The target is a bacterial DUF4864 domain-containing protein.

Target sequence: MRYYHGLHRYVLNGIFGMITCLLSMAASATDLVRPDPSIAPEEVVAIQLMGLKHNDLVERDYGIRQTWSFAHPQNRKITGPFPRFRMMLKGPGYAALLNHKSHSIQTGSRAASGLTSDGEAWRQFDVLMETNNGEILYFSWVVQKVASGQFKDCWMTVGVSAPRPAGQSG

Starting binder: MKNISKETIRKTLKKLLELEEDPEIARKIREFFESAEEAYEKGDKEAFEVASVGAAFIANQSKNPEVKEIEKELGRAMAKFFSQNQ

Co-folded model of the target and the binder:
């Protein structure tokens, strides 16, 4: 009779399933903007915000993947692996980033800079955001210049604050 | 990276469409591009952004390296442009 009694058939089905899964994943991949030393720190934040604003425009979760691509190595140790990071961004507080209505990166006197204890340069930007629910929020977005390794001299995100309601004094 | 204008965005999207060799990708770029042109004519800033970004995201799927390179530069410039002109 057939050599394929239960075991051989399962092996063939498993191989087929893996191939089909891999092909499906490859068919949906859009190239991301990757960390590069030529990308200024404000530009790194702008790229992530544009991705998050249009998170589901062409591909599902594009902005989440774009944001992950700029996650500083130390941040990835805390927030990773990617499936956990994705769940975090879809959770309370950070879901406001996804498909938001508009944003503005605050520069000049509203921005801060400095060095870490390990000598990495950092920049902080306040981001004013109107969410898809009409809320006006501030986020504090912090990027650090990677000192060594694969991403040396690239600006990458080390943190995004919990949202704060926007207010205007004066 | 310098600020760009809506006109520069429109010209670049048209260039991407003209360079694209894959008929299916070109069709999708064209749909977004035509929506961007309509939004530009009407002065609809939100619709212009959505359509322009959509066209660029589709162009990023191209297998033509010239299209991909132009799109990557455009995407970076648009990120800055739309973050400052909201």
């Amino acid at each position: 009779m057939r050599y394929y009694h239960g075991l051989h058939r399962y092996v063939l089905n498993g191989i087929f399933g893996m191939i089909t899964c891999l092909l499906s994943m490859a068919a949906s991949a859009t190239d991301l903007v990757r960390p590069d030393p030529s990308i200024a720190p404000e530009e790194v934040v702008a790229i992530q915000l544009m991705g998050l604003k249009h998170n589901d425009l062409v591909e599902r979760d594009y902005g989440i993947r774009q944001t992950w691509s700029f996650a500083h190595p130390q941040n990835r140790k805390i927030t990773g692996p990617f499936p956990r990071f994705r769940m975090m961004l879809k959770g309370p507080g950070y879901a406001a980033l996804l498909n938001h209505k508009s944003h503005s990166i605050q520069t000049g006197s509203r921005a801060a800079s400095g060095l870490t204890s390990d000598g990495e340069a950092w920049r902080q930007f306040d981001v004013l955001m109107e969410t898809n629910n009409g809320e006006i929020l501030y986020f504090s977005w912090v990027v650090q210049k990677v000192a060594s390794g694969q991403f040396k001299d690239c600006w990458m995100t080390v943190g995004v604050s919990a949202p704060r309601p926007a207010g205007q004094s004066g | 990276m310098k600020n760009i204008s809506k006109e520069t965005i429109r010209k670049t999207l048209k260039k991407l469409l003209e360079l694209e060799e894959d008929p299916e990708i070109a069709r999708k770029i064209r749909e977004f591009f035509e929506s961007a042109e309509e939004a530009y004519e009407k002065g609809d800033k939100e619709a212009f952004e959505v359509a322009s970004v959509g066209a660029a995201f589709i162009a990023n799927q191209s297998k033509n390296p010239e299209v991909k390179e132009i799109e990557k530069e455009l995407g970076r410039a648009m990120a800055k442009f739309f973050s400052q002109n909201q």

Every structure here is computed, and every verdict on binding is a prediction drawn from those models rather than a measurement.

What happens when the binder's third helix takes two swaps, Glu49Gln and Phe57Lys? The candidate is far less likely to bind, by the model, and the starting design remains the incumbent. There, Glu49 forms a salt bridge with the target's Lys53 and a hydrogen bond with His54, while Phe57 lies against His54, Val58 and Tyr62. The candidate cannot be placed reliably, so its contacts are unknown. Losing a charge pair and putting a charge on a largely nonpolar patch could each hurt, but the two effects cannot be separated.

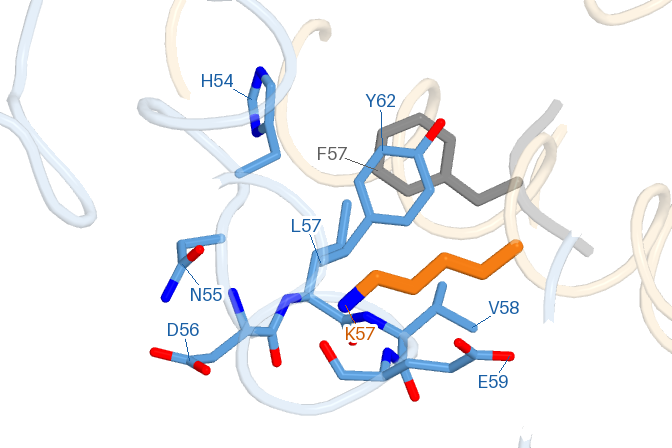
Phe57Lys laid onto the earlier pose near the target's His54, Val58 and Tyr62, with the old side chain gray, the new one orange and target residues blue. In every panel, a dashed line is a polar contact in that particular model; some don't hold up in repeat predictions, and the text doesn't count them.

How about Phe32Tyr in the second helix, together with Val50Thr in the third? The pair is predicted to stabilize the complex, and this candidate becomes the incumbent. Each swap introduces a hydroxyl while keeping a similar shape. Tyr32 still rests on the target's Val58 and Thr50 on Leu57, while the binder's Arg76 slips off Ile39. These contacts do not explain the gain, and neither swap can claim it alone.

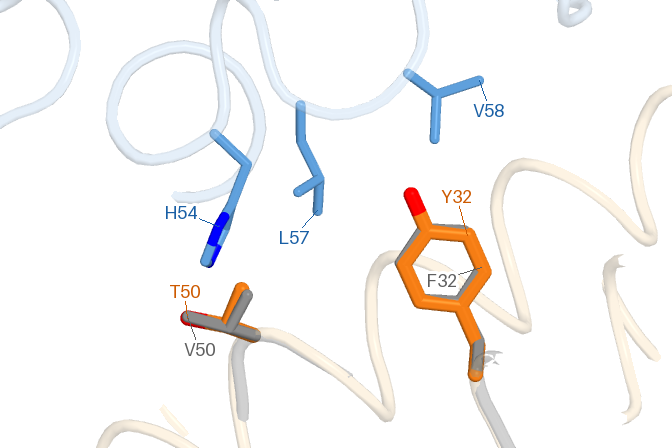
Phe32Tyr and Val50Thr, with the target's His54, Leu57 and Val58.

What does Gln61Arg do in the third helix? By the model, it makes the binder more likely to bind, and it is carried forward. Glutamine hydrogen-bonds to the target's Thr30 and Glu59. Arginine keeps the Thr30 bond, forms a salt bridge with Glu59, hydrogen-bonds to the backbone of Val58 and lies along Ser28 and Ala29. A longer, positively charged hydrogen-bond donor seems well matched to this acidic spot.

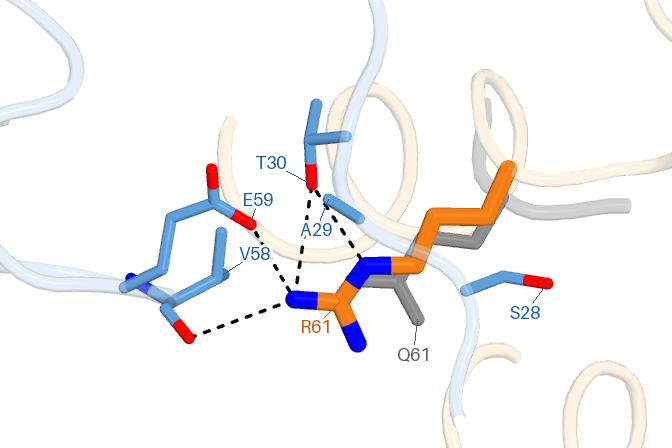
Gln61Arg beside the target's Ser28, Ala29, Thr30, Val58 and Glu59.

And if Phe57Met in the third helix is combined with Phe82Asn in the fourth? A large destabilization is predicted, so the incumbent stays. Methionine preserves the contacts Phe57 makes with the target's Thr30, Val58 and Tyr62, while Asn82 gives up a faint brush with His103. The binder shifts, and its Asn60, Arg61 and Arg76 lose hydrogen bonds to the target's backbone. Either ring might help hold the binder in position, but this candidate cannot tell us which.

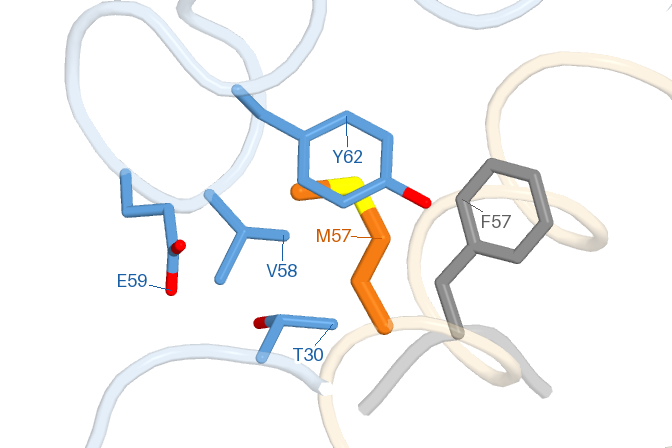
Phe57Met near the target's Thr30, Val58, Glu59 and Tyr62, with the old binder laid onto the new pose.

What comes of Arg76Lys, in the fourth helix? Binding becomes much less likely in the model, and the swap is dropped. Arg76 forms a salt bridge with the target's Glu43, leans on Ile39 and hydrogen-bonds to Ser38, including its backbone. Lysine holds no lasting contact at all. The binder moves, and its Glu49 no longer packs against Lys53 and His54. Positive charge is apparently not enough here: arginine's broad, flat tip can serve several partners at once, which lysine's single amino group does less well.

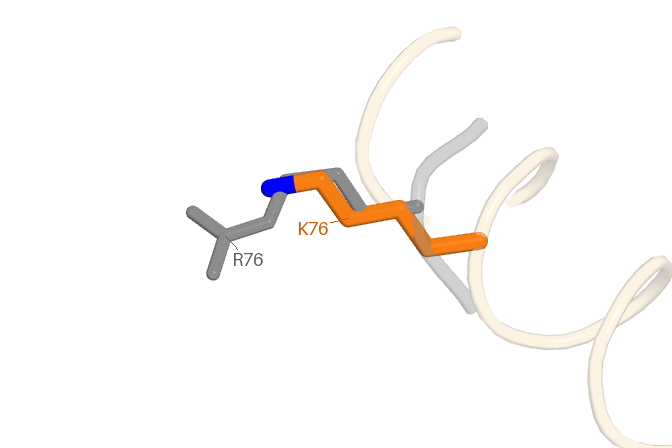
Arg76Lys, with the old binder laid onto the new pose and no target residue near enough to draw.

How does the third helix take Arg61Phe? The swap is predicted to destabilize the complex severely, and the incumbent keeps its arginine. Phenylalanine merely rests against the target's Glu59. Gone are the salt bridge to that residue, the hydrogen bonds to Thr30 and Val58, and the packing along Ser28 to Thr30. Alongside the earlier glutamine, this suggests that the site favors hydrogen-bond donors, ideally charged ones, and that bulk is no substitute.

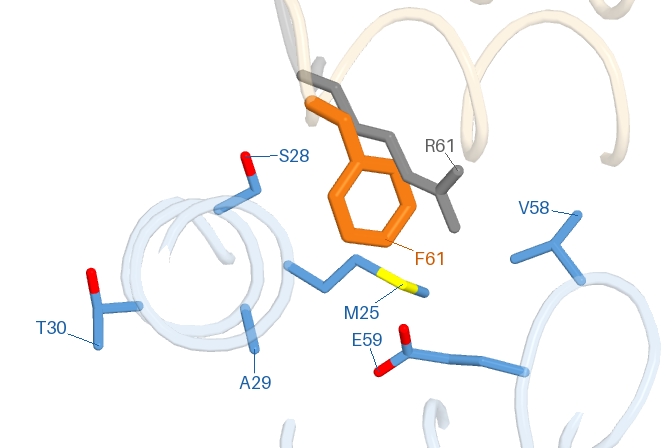
Arg61Phe with the target's Ser28, Ala29, Thr30, Val58 and Glu59.

What is the effect of Met78Leu in the fourth helix? This candidate is less likely to bind, by the model, and is set aside. Old and new side chains both just graze the target's Met50, so the contacts offer no clear explanation. Branched leucine may fit the space less comfortably than flexible methionine, but that is a guess.

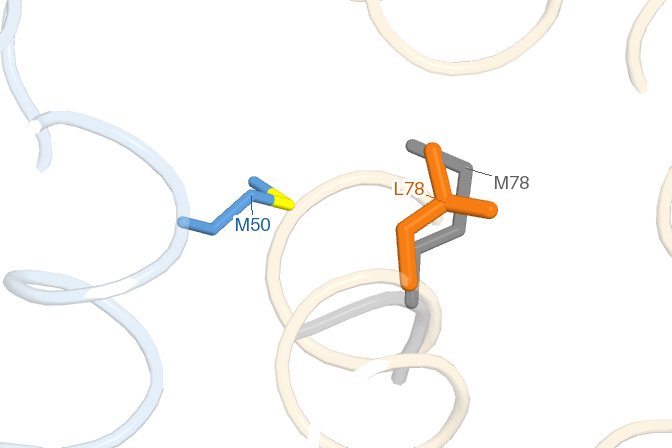
Met78Leu next to the target's Met50.

What about Thr50Glu, back in the third helix? The predicted stability is essentially unchanged, and the incumbent keeps threonine. Glutamate lies against the target's Leu57 as threonine does, and the binder's Gln86 picks up a contact with Ser104. Since valine, threonine and glutamate all reach Leu57, this position looks tolerant, perhaps because a polar end can point toward water.

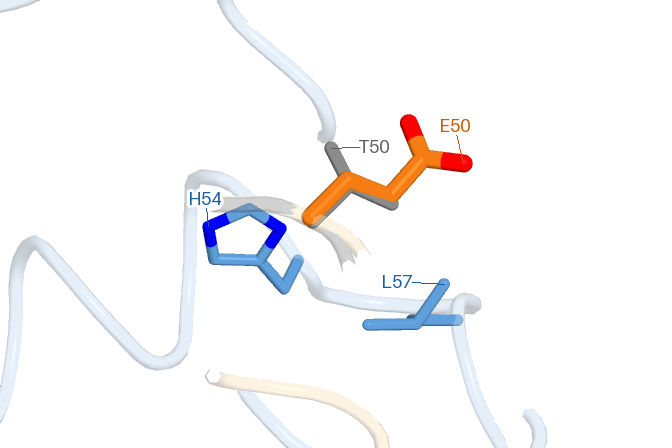
Thr50Glu near the target's His54 and Leu57.

How does Arg76Tyr fare in the fourth helix? The model makes it less likely to bind than the incumbent, which stays. Tyrosine packs against the target's Glu43 but has no salt bridge to it and no hold on Ser38 or Ile39. Elsewhere, the binder's Lys72 gains a salt bridge with Asp36, while Asn60 loses its hydrogen bond to Asp31 and Ser83 leaves Ile105. The predicted cost is smaller than with lysine, possibly because the ring stays in touch with the target, but neither reproduces arginine's network.

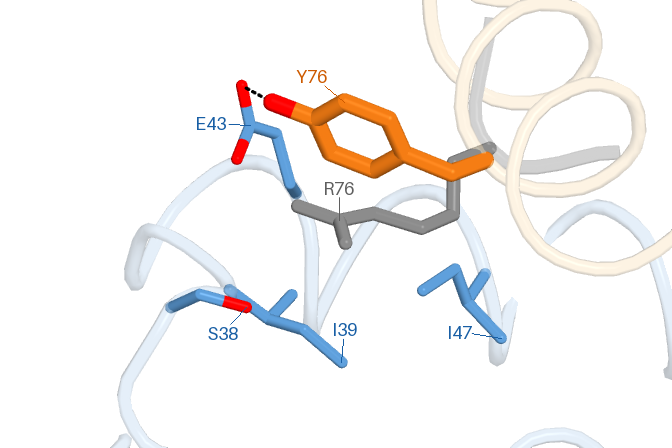
Arg76Tyr with the target's Ser38, Ile39, Glu43 and Ile47.

What follows from Val53His in the third helix? The complex is predicted to be far less stable, and valine is retained. Val53 nestles among the target's Met50, His54 and Leu57. Histidine keeps Met50 and His54 but loses Leu57, which the binder's Phe57 now touches. Farther off, Arg61 and Arg76 lose their hydrogen bonds to the target's backbone. A larger, polar ring probably fits this mostly nonpolar site poorly and disturbs the interface around it.

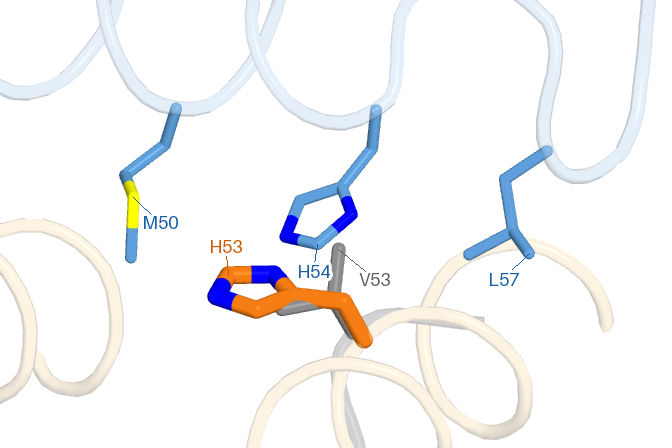
Val53His among the target's Met50, His54 and Leu57.

Where does Asn60Ala, also in the third helix, leave things? It makes no real difference to the predicted binding and is not adopted. Asparagine touches the target's Thr30 and Asp31 and hydrogen-bonds to the Asp31 backbone, whereas alanine only touches Asp31. That bond seems to be worth little, perhaps because water can stand in for it. Its loss in earlier candidates is therefore unlikely to explain their setbacks.

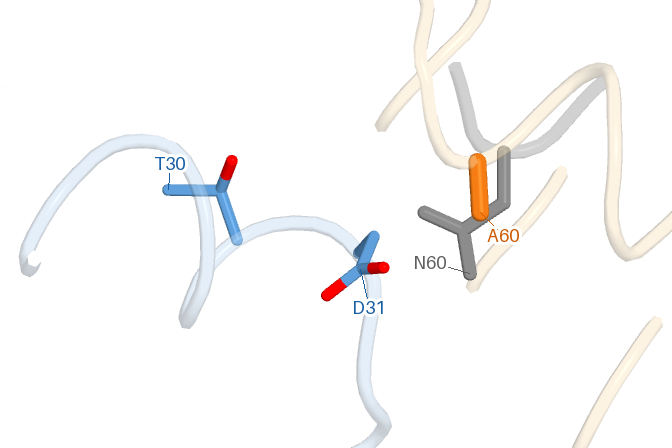
Asn60Ala beside the target's Thr30 and Asp31.

What does the fourth helix make of Gly75Thr? The candidate is more likely to bind, by the model, and takes over as the incumbent. Glycine, with no side chain, scarcely reaches the target's Met50, but threonine packs against both Met50 and Val33. The binder's Lys72 gains a hydrogen bond to the Asp31 backbone and a contact with Leu32, and Asn60 meets Tyr62, though Ser83 lets go of Ile105. Threonine plausibly fills a gap between nonpolar side chains, and replacing glycine may also steady the helix.

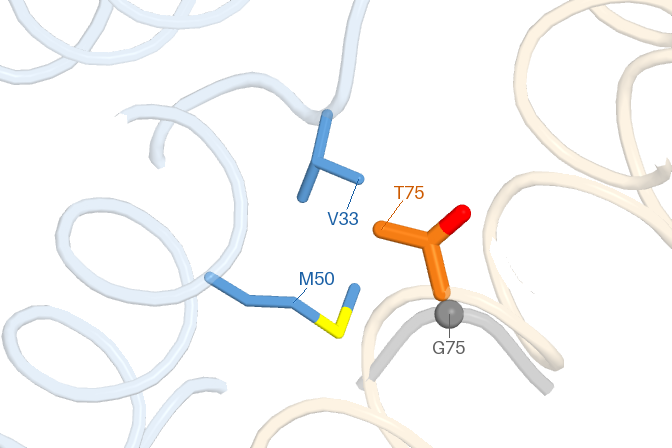
Gly75Thr with the target's Val33 and Met50.

What happens with Glu21Gln, in one of the binder's loops? The prediction hardly moves, and the incumbent stands. Neither side chain stays in contact with the target, so the lost negative charge has no evident partner to miss.

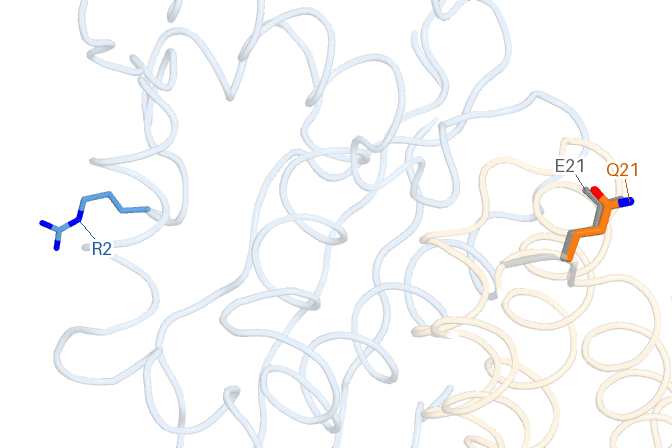
Glu21Gln, with the target's Arg2.

And Lys2Thr, at the binder's N-terminal end? By the model, it is about as likely to bind as the incumbent, and it is left out. Neither residue has a steady partner on the target. The binder's Lys68 gains a contact with Asp31 and Thr75 loses the one with Met50, a reminder that single contacts can come and go without changing the prediction.

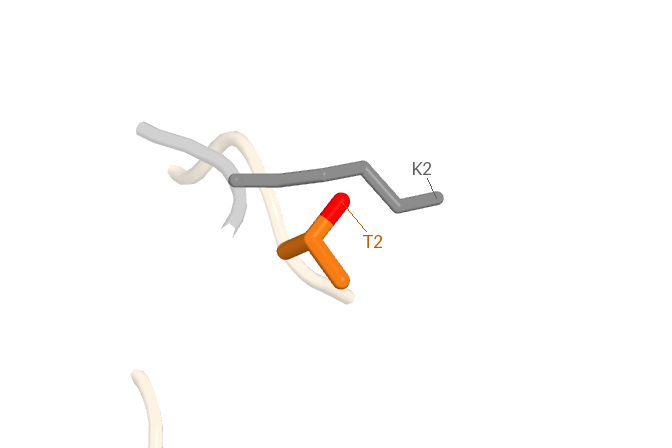
Lys2Thr, with no target residue close enough to show.

How does Met1Trp, at the same end of the chain, compare? Predicted stability stays level, so the incumbent is kept. Methionine makes no sustained contact, and tryptophan only skims the target's Glu43. A large ring on a loose chain end probably buries too little surface to matter.

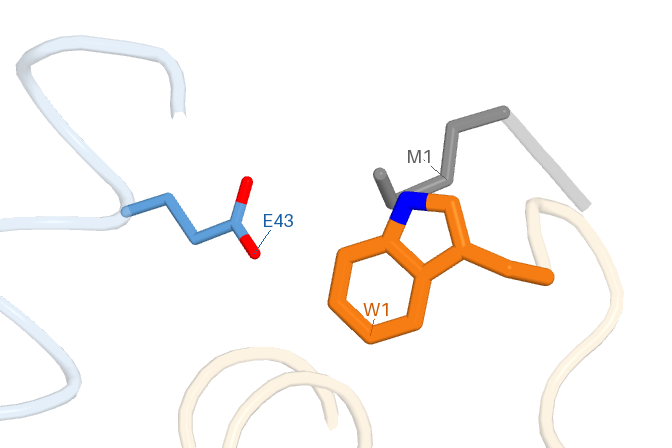
Met1Trp near the target's Glu43, with the old binder laid onto the new pose.

The best design overall carries Phe32Tyr, Val50Thr, Gln61Arg and Gly75Thr. By the model, it is far more likely to bind than the starting binder, and its interface is predicted with confidence.

Final binder: MKNISKETIRKTLKKLLELEEDPEIARKIREYFESAEEAYEKGDKEAFETASVGAAFIANRSKNPEVKEIEKELTRAMAKFFSQNQ

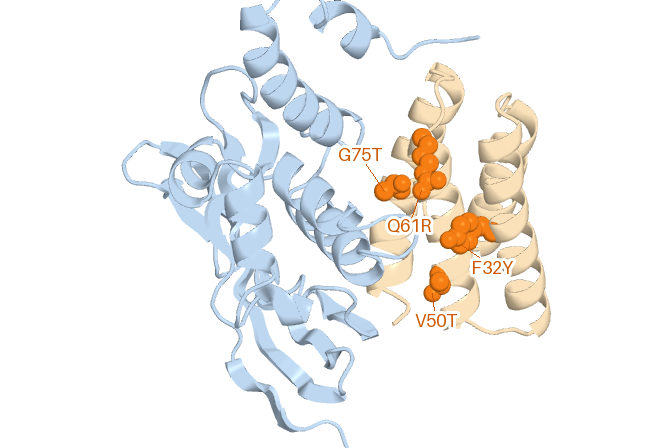
The whole final complex, with the target pale blue, the binder pale orange and the side chains that differ from the start as orange spheres.

For this target, the predictions favor a nonpolar center flanked by arginines. The binder's Arg61 pairs with the target's Glu59 and the Val58 backbone, while Arg76 ties together Glu43, Ser38 and Ile39. Between them, compact side chains appear to suit the surface around the target's Met50: valine at binder position 53, threonine rather than glycine at 75, and the untested Ala79, which also meets Ala46 and Ile47. Methionine is preferred to leucine at 78.

The binder's Phe57, against the target's Val58 and Tyr62, and Glu49, against Lys53 and His54, are prudent to keep, as is Phe82, although each was changed only as part of a pair. Positions 50 and 60 tolerate the alternatives tried, and the swaps at 1, 2 and 21 offer no predicted gain. The predictions argue most strongly against a bulky polar ring at 53, a nonpolar ring at 61, and treating lysine as a stand-in for arginine at 76.